Side-chain swaps in a nanobody against an ABM domain protein

The nanobody covers a mostly helical face of an ABM domain-containing protein from Sphingomonadales, where leucines lie among acidic and basic side chains, and it reaches onto a neighboring strand. None of these binders has been made or assayed, so every structure and every effect on binding is a computed prediction.

Target sequence: MQNLVFVRFFPKEGAFDRVKAILETMVENTRTEPGCLVYDLYEVKDPEGNGGVLGLVEQYRDDAALLAHREYQYYKDYRATIMDYLRAPIEVNLLNPIDVR

Starting nanobody: QVKLEESGGGLVQAGGSLRLSCAASGRTSEIYAVGWFRQTPGKERELVAAIKIISGSTHYADSVKGRFTISRDNAKSTVYLQMNSLKPEDTAVYYCAALVRGSDLNYWGPGTQVTVSS

Co-folded model of the target and the binder:
Amino acid sequence: MQNLVFVRFFPKEGAFDRVKAILETMVENTRTEPGCLVYDLYEVKDPEGNGGVLGLVEQYRDDAALLAHREYQYYKDYRATIMDYLRAPIEVNLLNPIDVR
Amino acid sequence: QVKLEESGGGLVQAGGSLRLSCAASGRTSEIYAVGWFRQTPGKERELVAAIKIISGSTHYADSVKGRFTISRDNAKSTVYLQMNSLKPEDTAVYYCAALVRGSDLNYWGPGTQVTVSS
């Protein structure tokens, strides 16, 4: 299990749909990468049952594939745009498998 | 933050060897992988080799397997690329890049030129 990453995005009030749209474009583009195994977008519900957080589950073949992912022009474009709509930094969690199929 | 600096580039005859170094400074404990890329004018950067810092697991591009060896010295926060049996096709600017925990950005060095004379 290589380079499994869980990412959360915290949109500003009123910005959820804008952040979602940016990430939907990223899903479409990233799934074309030869080194991308998983790039799936989710809404993460808060404890009060409200939406408002977006999550990505990402998996890459190896570290080289993750390095390459971040060098595509569409990655740079998304990064330049999305930060204006977030109330907190992008949360990036590297996952080590413990019990996965 | 993390800063990377390459060294060891230069001019070498075909069949020769060079050893590149990628020295890291700053929050180096957060680096979990380092890769070497190379780029020729008019082309995209291509991955050459990568190493996981803790485990030491390595990856090599097919074009360099058997000729190049990536290694690390964690005490010095430095990653090396030993390049043997060099060919004119290996001529490029070589860059190191780091994966850092908690970051969605690659951290790059400024690059070092390797020139292999025909």

Numbering runs sequentially along each chain and follows no antibody scheme. Every swap is in the nanobody, and each candidate is built on and compared with the parent sequence, the best design up to that point. At the start, CDR3 lies against the target's helices, CDR2 meets target Asp62 and Asp63, and CDR1 touches target Asp63 and Leu94. Framework residues Phe37, Leu47 and Trp108 also take part.

1. Swapping glycine 102 to phenylalanine in CDR3 leaves predicted binding essentially unchanged. The glycine only grazes target Ile90 and Val92, and the ring in turn only grazes Val92 and Asn93. There seems to be room for a large side chain here, but no pocket to reward it. The parent sequence stays.

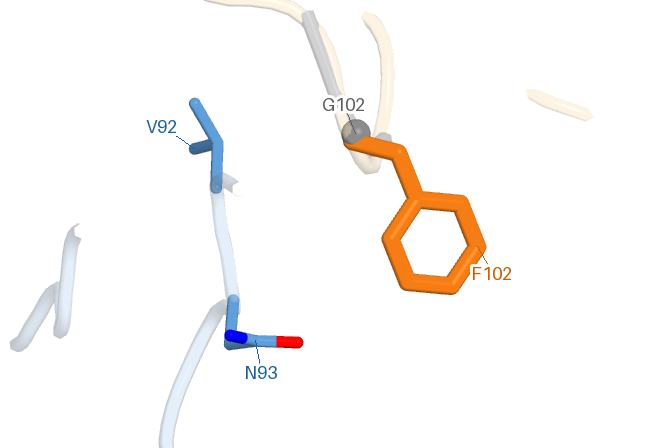
Glycine 102 to phenylalanine beside target Val92 and Asn93, with the old residue in gray, the new one in orange and target residues in blue. These views use one predicted model apiece and draw its polar contacts as dashes; the discussion ignores those that don't recur across predictions.

2. Aspartate 104 to tyrosine, also in CDR3, is predicted to impair binding. The aspartate rests against target Arg79 and forms a salt bridge with it, while its backbone hydrogen-bonds to target Tyr75. Tyrosine keeps the backbone bond and the packing and reaches target Ile90, but it carries no charge. The added nonpolar contact apparently does not make up for the lost ion pair, and the swap is dropped.

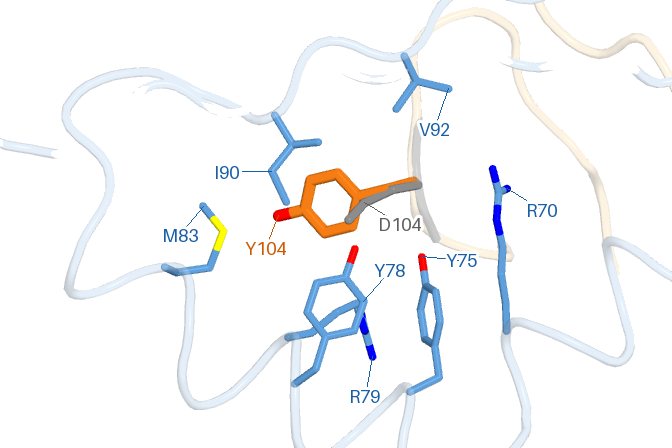
Aspartate 104 to tyrosine, with target residues including Tyr75, Arg79 and Ile90.

3. With serine 103 to glutamine and aspartate 104 to tyrosine together, predicted binding is sharply reduced. In the parent sequence, the backbone of Ser103 hydrogen-bonds to target Arg70. The candidate has no reliable docked arrangement, so its contacts cannot be read. Tyrosine alone cost less, which suggests that the longer glutamine adds to the damage, at least beside that tyrosine.

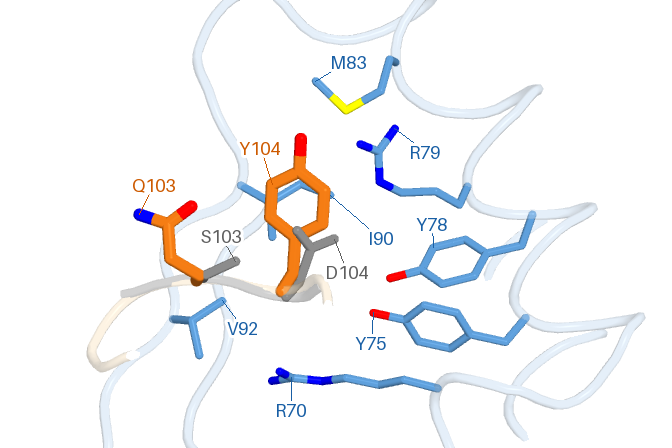
Serine 103 to glutamine and aspartate 104 to tyrosine, with target residues including Arg70, Tyr75 and Arg79.

4. Asparagine 106 to glycine in CDR3 is computed to be strongly unfavorable. The asparagine lies against target Leu67 and Arg70 and hydrogen-bonds to Glu71 and the Leu67 backbone. Glycine gives up these bonds and hardly reaches the helix. Elsewhere, nanobody Ala33 loses target Asp63, while Lys52 gains target Met1 and Trp108 gains target Leu67. The short amide probably anchors this end of the loop, and the parent sequence retains it.

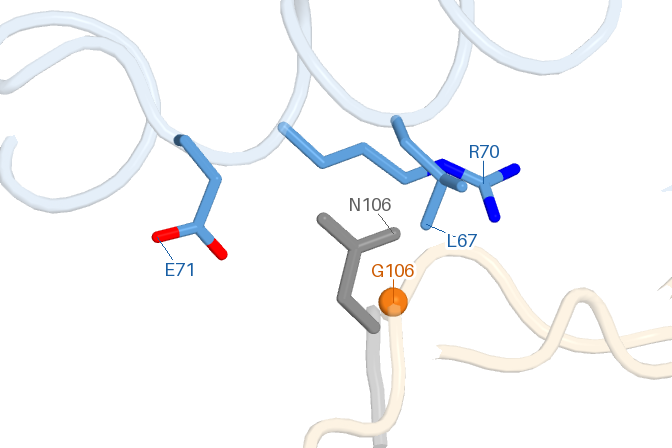
Asparagine 106 to glycine, facing target Leu67, Arg70 and Glu71.

5. Two CDR3 swaps, leucine 99 to isoleucine and leucine 105 to glutamate, are together predicted to improve binding. Isoleucine covers the same patch as leucine did, made of target Asp63, Leu66 and Leu67. At 105, leucine simply leans on target Arg79, whereas glutamate keeps that contact and adds a salt bridge alongside the one from Asp104. The new charge pairing is a plausible source of the gain, though neither swap is tested alone. Both enter the parent sequence.

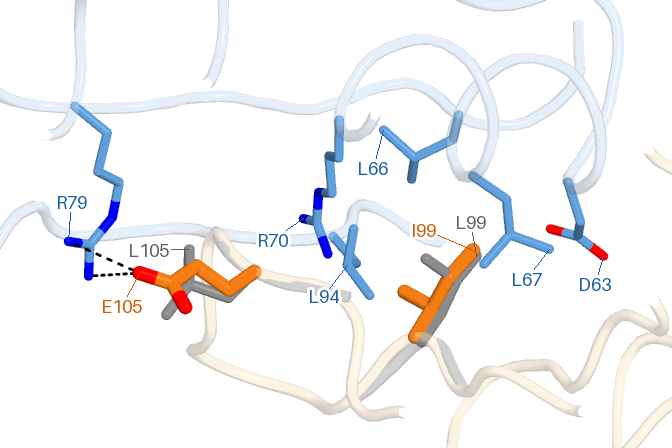
Leucine 99 to isoleucine and leucine 105 to glutamate, with target residues including Asp63, Leu66, Leu67 and Arg79.

6. Combining aspartate 104 to methionine with asparagine 106 to valine is expected to reduce affinity greatly. No dependable pose emerges. Methionine cannot form the aspartate's salt bridge to target Arg79, and a valine side chain cannot hydrogen-bond to target Glu71 or the Leu67 backbone. Either loss could matter, and the pair is discarded.

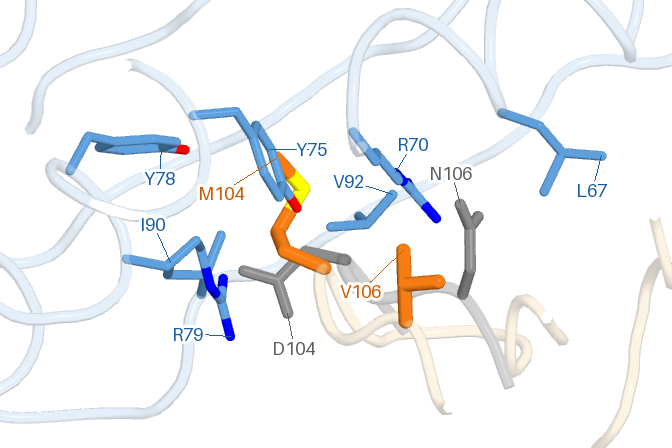
Aspartate 104 to methionine and asparagine 106 to valine, with target residues including Leu67, Arg70, Tyr75 and Arg79.

7. Asparagine 106 to glutamine is predicted to impair binding severely. The amide survives and moves outward by just one methylene, yet the complex no longer settles into a trustworthy pose. Taken with the glycine result, this suggests that the site by target Leu67, Arg70 and Glu71 needs both the hydrogen-bonding group and the particular reach of asparagine. Asn106 stays.

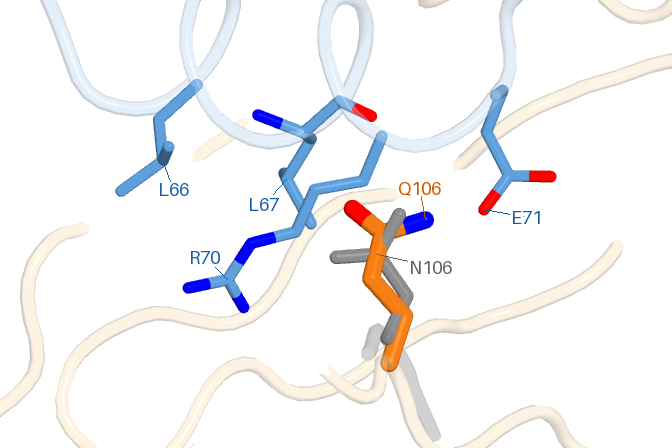
Asparagine 106 to glutamine, laid onto the earlier design's pose, near target Leu66, Leu67, Arg70 and Glu71.

8. For valine 34 to alanine in CDR1, paired with aspartate 104 to phenylalanine, predicted binding is reduced. Alanine loses the valine's faint touch on target Leu67. Phenylalanine keeps the backbone bond to target Tyr75 and spreads across Arg79, Ile90 and Val92, without the salt bridge. Nanobody Tyr32 and Lys52 also gain hydrogen bonds to target Asn3. As with tyrosine at 104, broader contact brings no predicted benefit, although Ala34 may share the blame. Neither swap is kept.

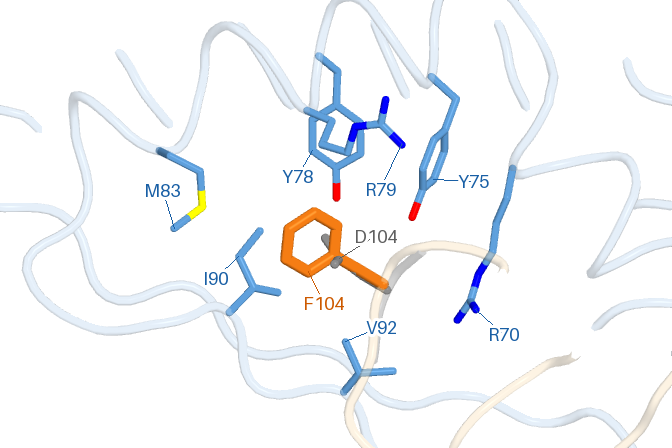
Aspartate 104 to phenylalanine, with target residues including Tyr75, Arg79, Ile90 and Val92.

9. Alanine 98 to isoleucine with serine 103 to alanine, both in CDR3, is computed to be highly unfavorable. Position 98 still only brushes target Leu67, and the backbone at 103 still bonds to target Arg70. The one evident loss is between nanobody Ala33 and target Asp63, which hardly explains so large a drop. Extra bulk at 98 or the missing serine hydroxyl might disturb the loop's own shape. The parent sequence stands.

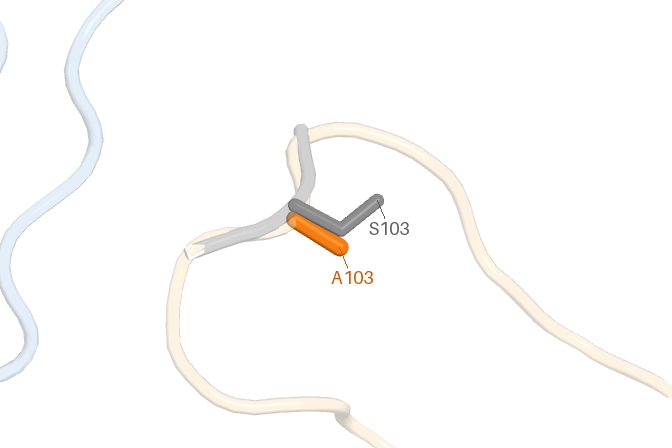
Serine 103 to alanine, with no target residue near enough to be drawn.

10. Predicted binding is greatly reduced by glycine 102 to leucine together with serine 103 to alanine. Leucine skims target Val92 and Asn93, and Ala103 preserves the backbone bond to target Arg70, while nanobody His59 loses its hydrogen bond to target Asp62. Ala103 is common to this candidate and the previous one, and phenylalanine was tolerated at 102 in the starting design. Suspicion therefore falls on removing the serine, though that swap is never isolated. Both are set aside.

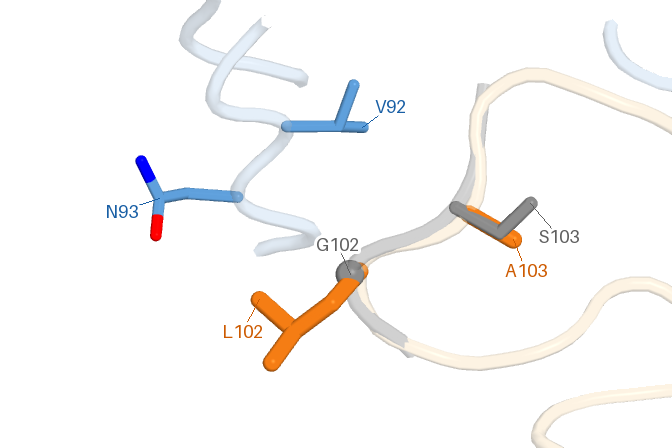
Glycine 102 to leucine and serine 103 to alanine, near target Val92 and Asn93.

11. Serine 55 to asparagine in CDR2 is expected to enhance affinity. The serine has no lasting contact with the target, and the longer asparagine just reaches Met1 at the target's N-terminus. Framework Phe37 also comes to rest against target Glu71. These small changes do not clearly account for the gain, which might reflect a subtle adjustment of the loop. Asn55 joins the parent sequence.

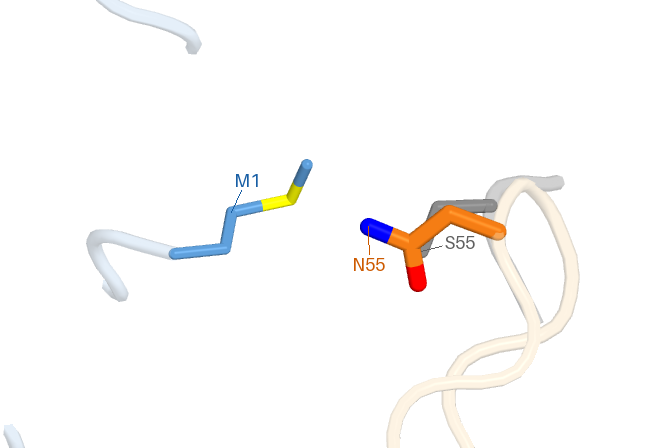
Serine 55 to asparagine, next to target Met1.

12. The candidate carrying tyrosine 32 to serine in CDR1 and aspartate 104 to isoleucine is computed to be unfavorable. Serine is too short to replace the ring's packing on target Leu94. Isoleucine keeps the backbone bond to target Tyr75 and lies against Arg79 and Ile90, but forfeits the salt bridge. Nanobody Phe37 also loses target Glu71. Each swap removes an interaction, so the cost cannot be assigned to one, and neither is adopted.

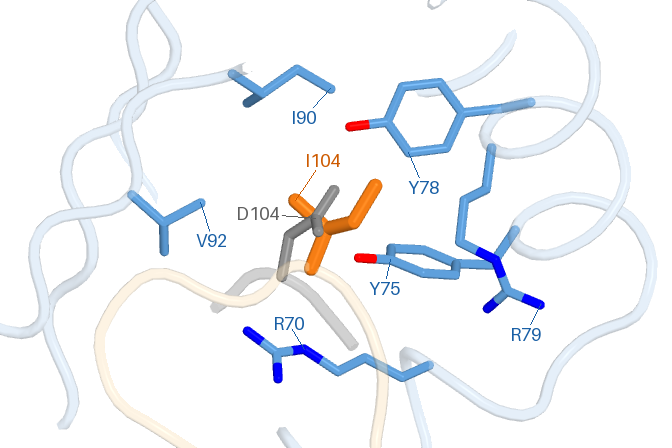
Aspartate 104 to isoleucine, with target residues including Tyr75, Arg79 and Ile90.

13. Isoleucine 99 to threonine plus glycine 102 to asparagine is predicted to impair binding heavily. The candidate's placement is too uncertain to show contacts. Threonine is smaller than isoleucine and would bring a hydroxyl to the greasy surface of target Leu66 and Leu67, a likely mismatch. Replacing the flexible glycine, which barely meets target Val92, could also contribute. The parent sequence is retained.

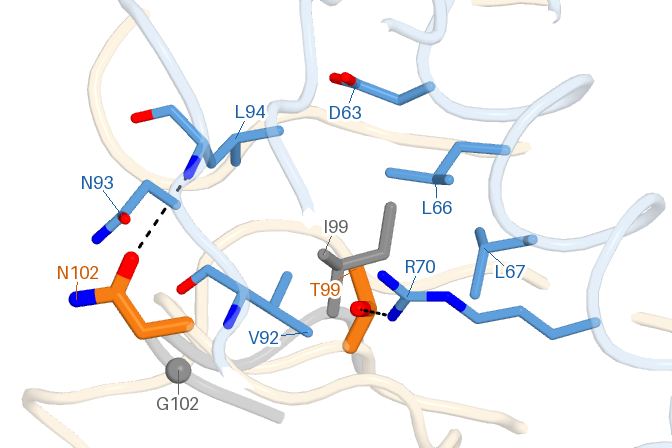
Isoleucine 99 to threonine and glycine 102 to asparagine, with target residues including Leu66, Leu67 and Val92.

14. With tyrosine 32 to histidine and aspartate 104 to proline, predicted binding is about the same. Histidine keeps a ring on target Leu94 and adds a hydrogen bond to target Asp63. Proline loses the salt bridge but packs against target Arg79 and Val92, and its backbone now bonds to Arg70 as well as Tyr75. These gains may offset the missing charge, particularly with nanobody Glu105 still available to the arginine. Asp104 is thus replaceable in at least one setting, but the parent sequence does not change.

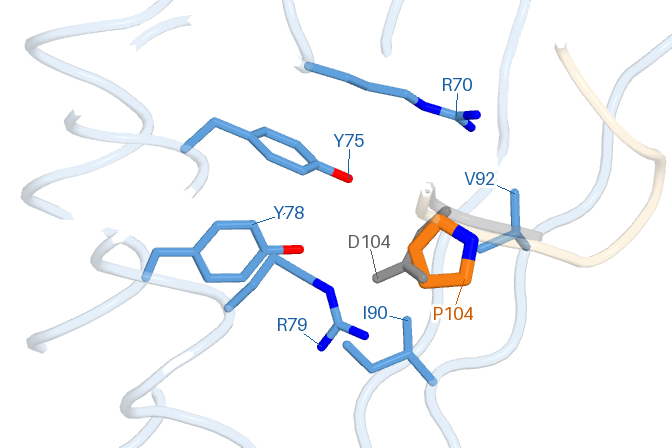
Aspartate 104 to proline, with target residues including Arg70, Tyr75, Arg79 and Val92.

15. Valine 34 to arginine is expected to reduce affinity. Both residues make only glancing contact with target Leu67, so the interface offers no explanation. This position usually points into a nanobody's core, where a long charged side chain would probably fit poorly. Val34 remains.

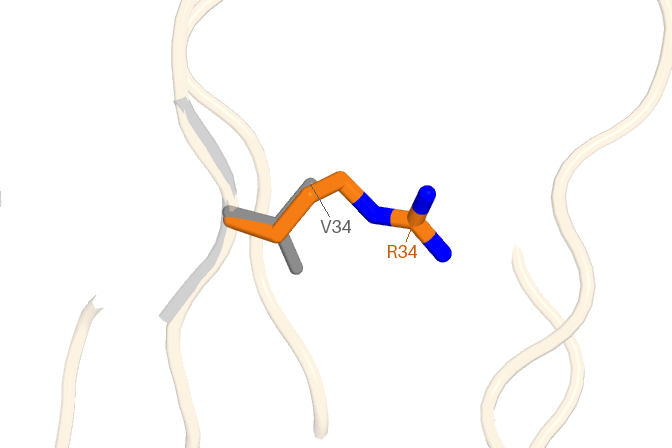
Valine 34 to arginine, with no target residue within drawing distance.

16. Predicted binding is improved by lysine 52 to arginine together with isoleucine 54 to serine, both in CDR2. Arginine preserves the lysine's salt bridge to target Asp63 and its packing on Met1 and Asp63, and adds a hydrogen bond to the backbone of target Gln2. Its broad guanidinium group is well suited to serving several partners. Position 54 has no stable target contact before or after, and nanobody Phe37 loses target Glu71. Arginine offers the more visible explanation, but serine's share is unknown. Both are carried into the parent sequence.

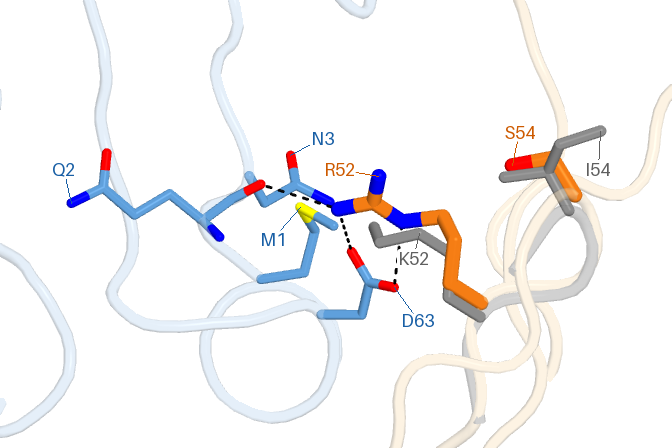
Lysine 52 to arginine and isoleucine 54 to serine, with target Met1, Gln2, Asn3 and Asp63.

17. Tyrosine 32 to glutamine combined with arginine 52 to leucine is computed to be very unfavorable. Glutamine stays against target Leu94 and gains hydrogen bonds to Asn3 and Asp63, and nanobody Phe37 regains target Glu71. Leucine, however, scarcely reaches target Asp63, losing the salt bridge, the bond to Gln2 and the packing on Met1. Those losses probably outweigh the new bonds, and the pair is rejected.

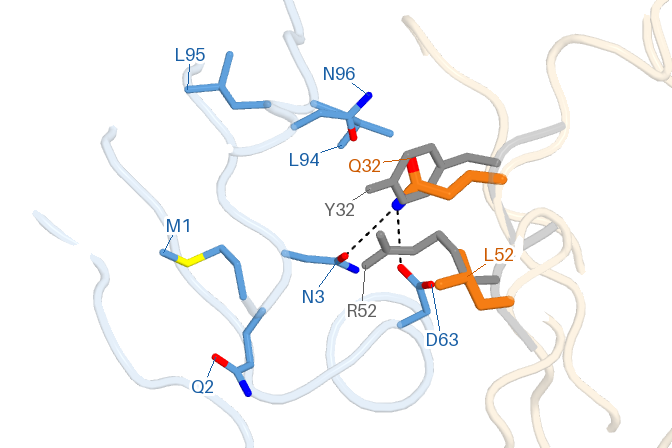
Tyrosine 32 to glutamine and arginine 52 to leucine, with target residues including Met1, Gln2, Asn3, Asp63 and Leu94.

18. Two CDR2 swaps, isoleucine 51 to tyrosine and asparagine 55 to tyrosine, are predicted to impair binding. Position 51 loses its marginal contact with target Asp63, while position 55 trades a light touch on target Met1 for one on Asn96. Neither ring finds a surface to pack against. Such faint contacts say little about the cause, though the bulk may distort the loop. The parent sequence keeps Ile51 and Asn55.

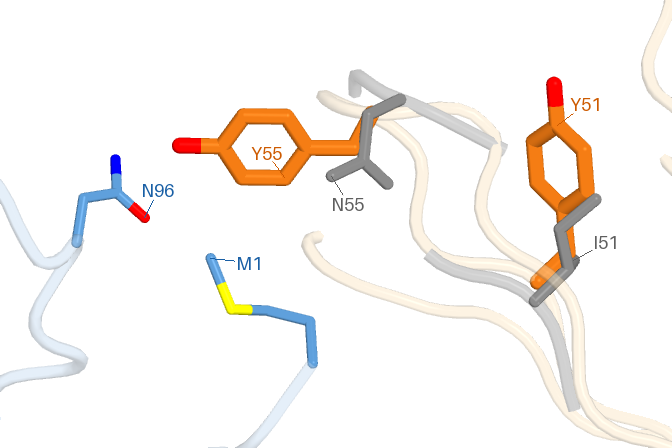
Isoleucine 51 to tyrosine and asparagine 55 to tyrosine, near target Met1 and Asn96.

19. Arginine 52 to isoleucine is expected to reduce affinity drastically. Like leucine, isoleucine only grazes target Asp63 and loses the arginine's hold on Met1 and Gln2. Neighboring contacts go too: nanobody Ala50 and His59 come away from target Ala64, and His59 loses its hydrogen bond to target Asp62. Because this swap is made alone, it supports the inference that a long basic side chain at 52 helps seat CDR2 as a whole. Arg52 stays.

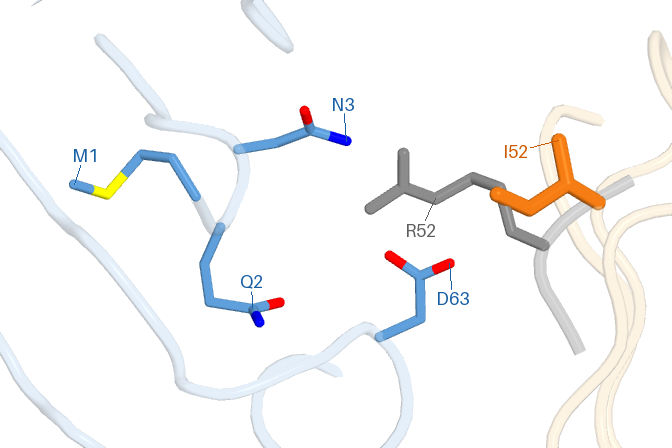
Arginine 52 to isoleucine, with target Met1, Gln2, Asn3 and Asp63.

The best design overall is candidate 16, which differs from the start by Arg52, Ser54, Asn55, Ile99 and Glu105. Its predicted binding is greatly improved over the starting nanobody, and its interface is modelled with confidence.

Final nanobody: QVKLEESGGGLVQAGGSLRLSCAASGRTSEIYAVGWFRQTPGKERELVAAIRISNGSTHYADSVKGRFTISRDNAKSTVYLQMNSLKPEDTAVYYCAAIVRGSDENYWGPGTQVTVSS

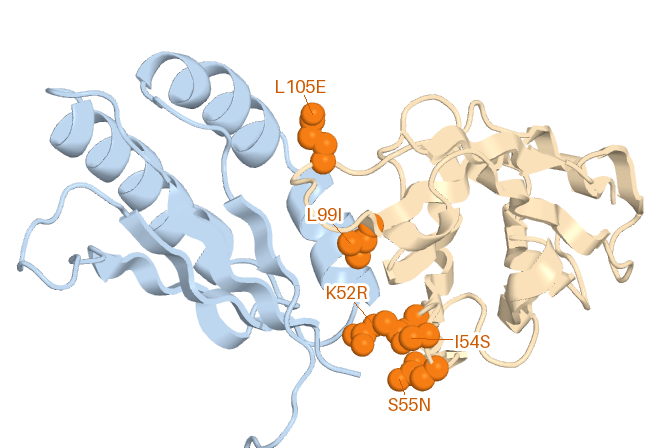
The final complex, with the target in pale blue, the nanobody in pale orange and the side chains that differ from the start as orange spheres.

For this target, the predictions favor matched charges on either side of a nonpolar patch. Target Asp63 is best served by a long basic residue at nanobody position 52, with arginine also reaching the Gln2 backbone. Target Arg79 suits acidic residues at 104 and 105, although proline at 104 is tolerated alongside His32. Between these sites, an aliphatic residue at 99 covers target Leu66 and Leu67, and asparagine at 106 bonds to target Glu71 and the Leu67 backbone. The backbone at 103 and 104 engages target Arg70 and Tyr75, and serine is the safest choice at 103.

Around the rim, the favored design keeps a ring at 32 on target Leu94 and has asparagine at 55. Its His59 bonds to target Asp62 and its Trp108 to Glu71, while Ala33, Phe37, Leu47 and Ala50 pack against target Asp63, Ala64 and Leu67. The predictions argue against an aliphatic residue at 52, a shorter or longer side chain at 106, large hydrophobic residues at 104 and arginine at 34. They also suggest that added bulk or extra contacts are a poor trade for a well-placed salt bridge or hydrogen bond.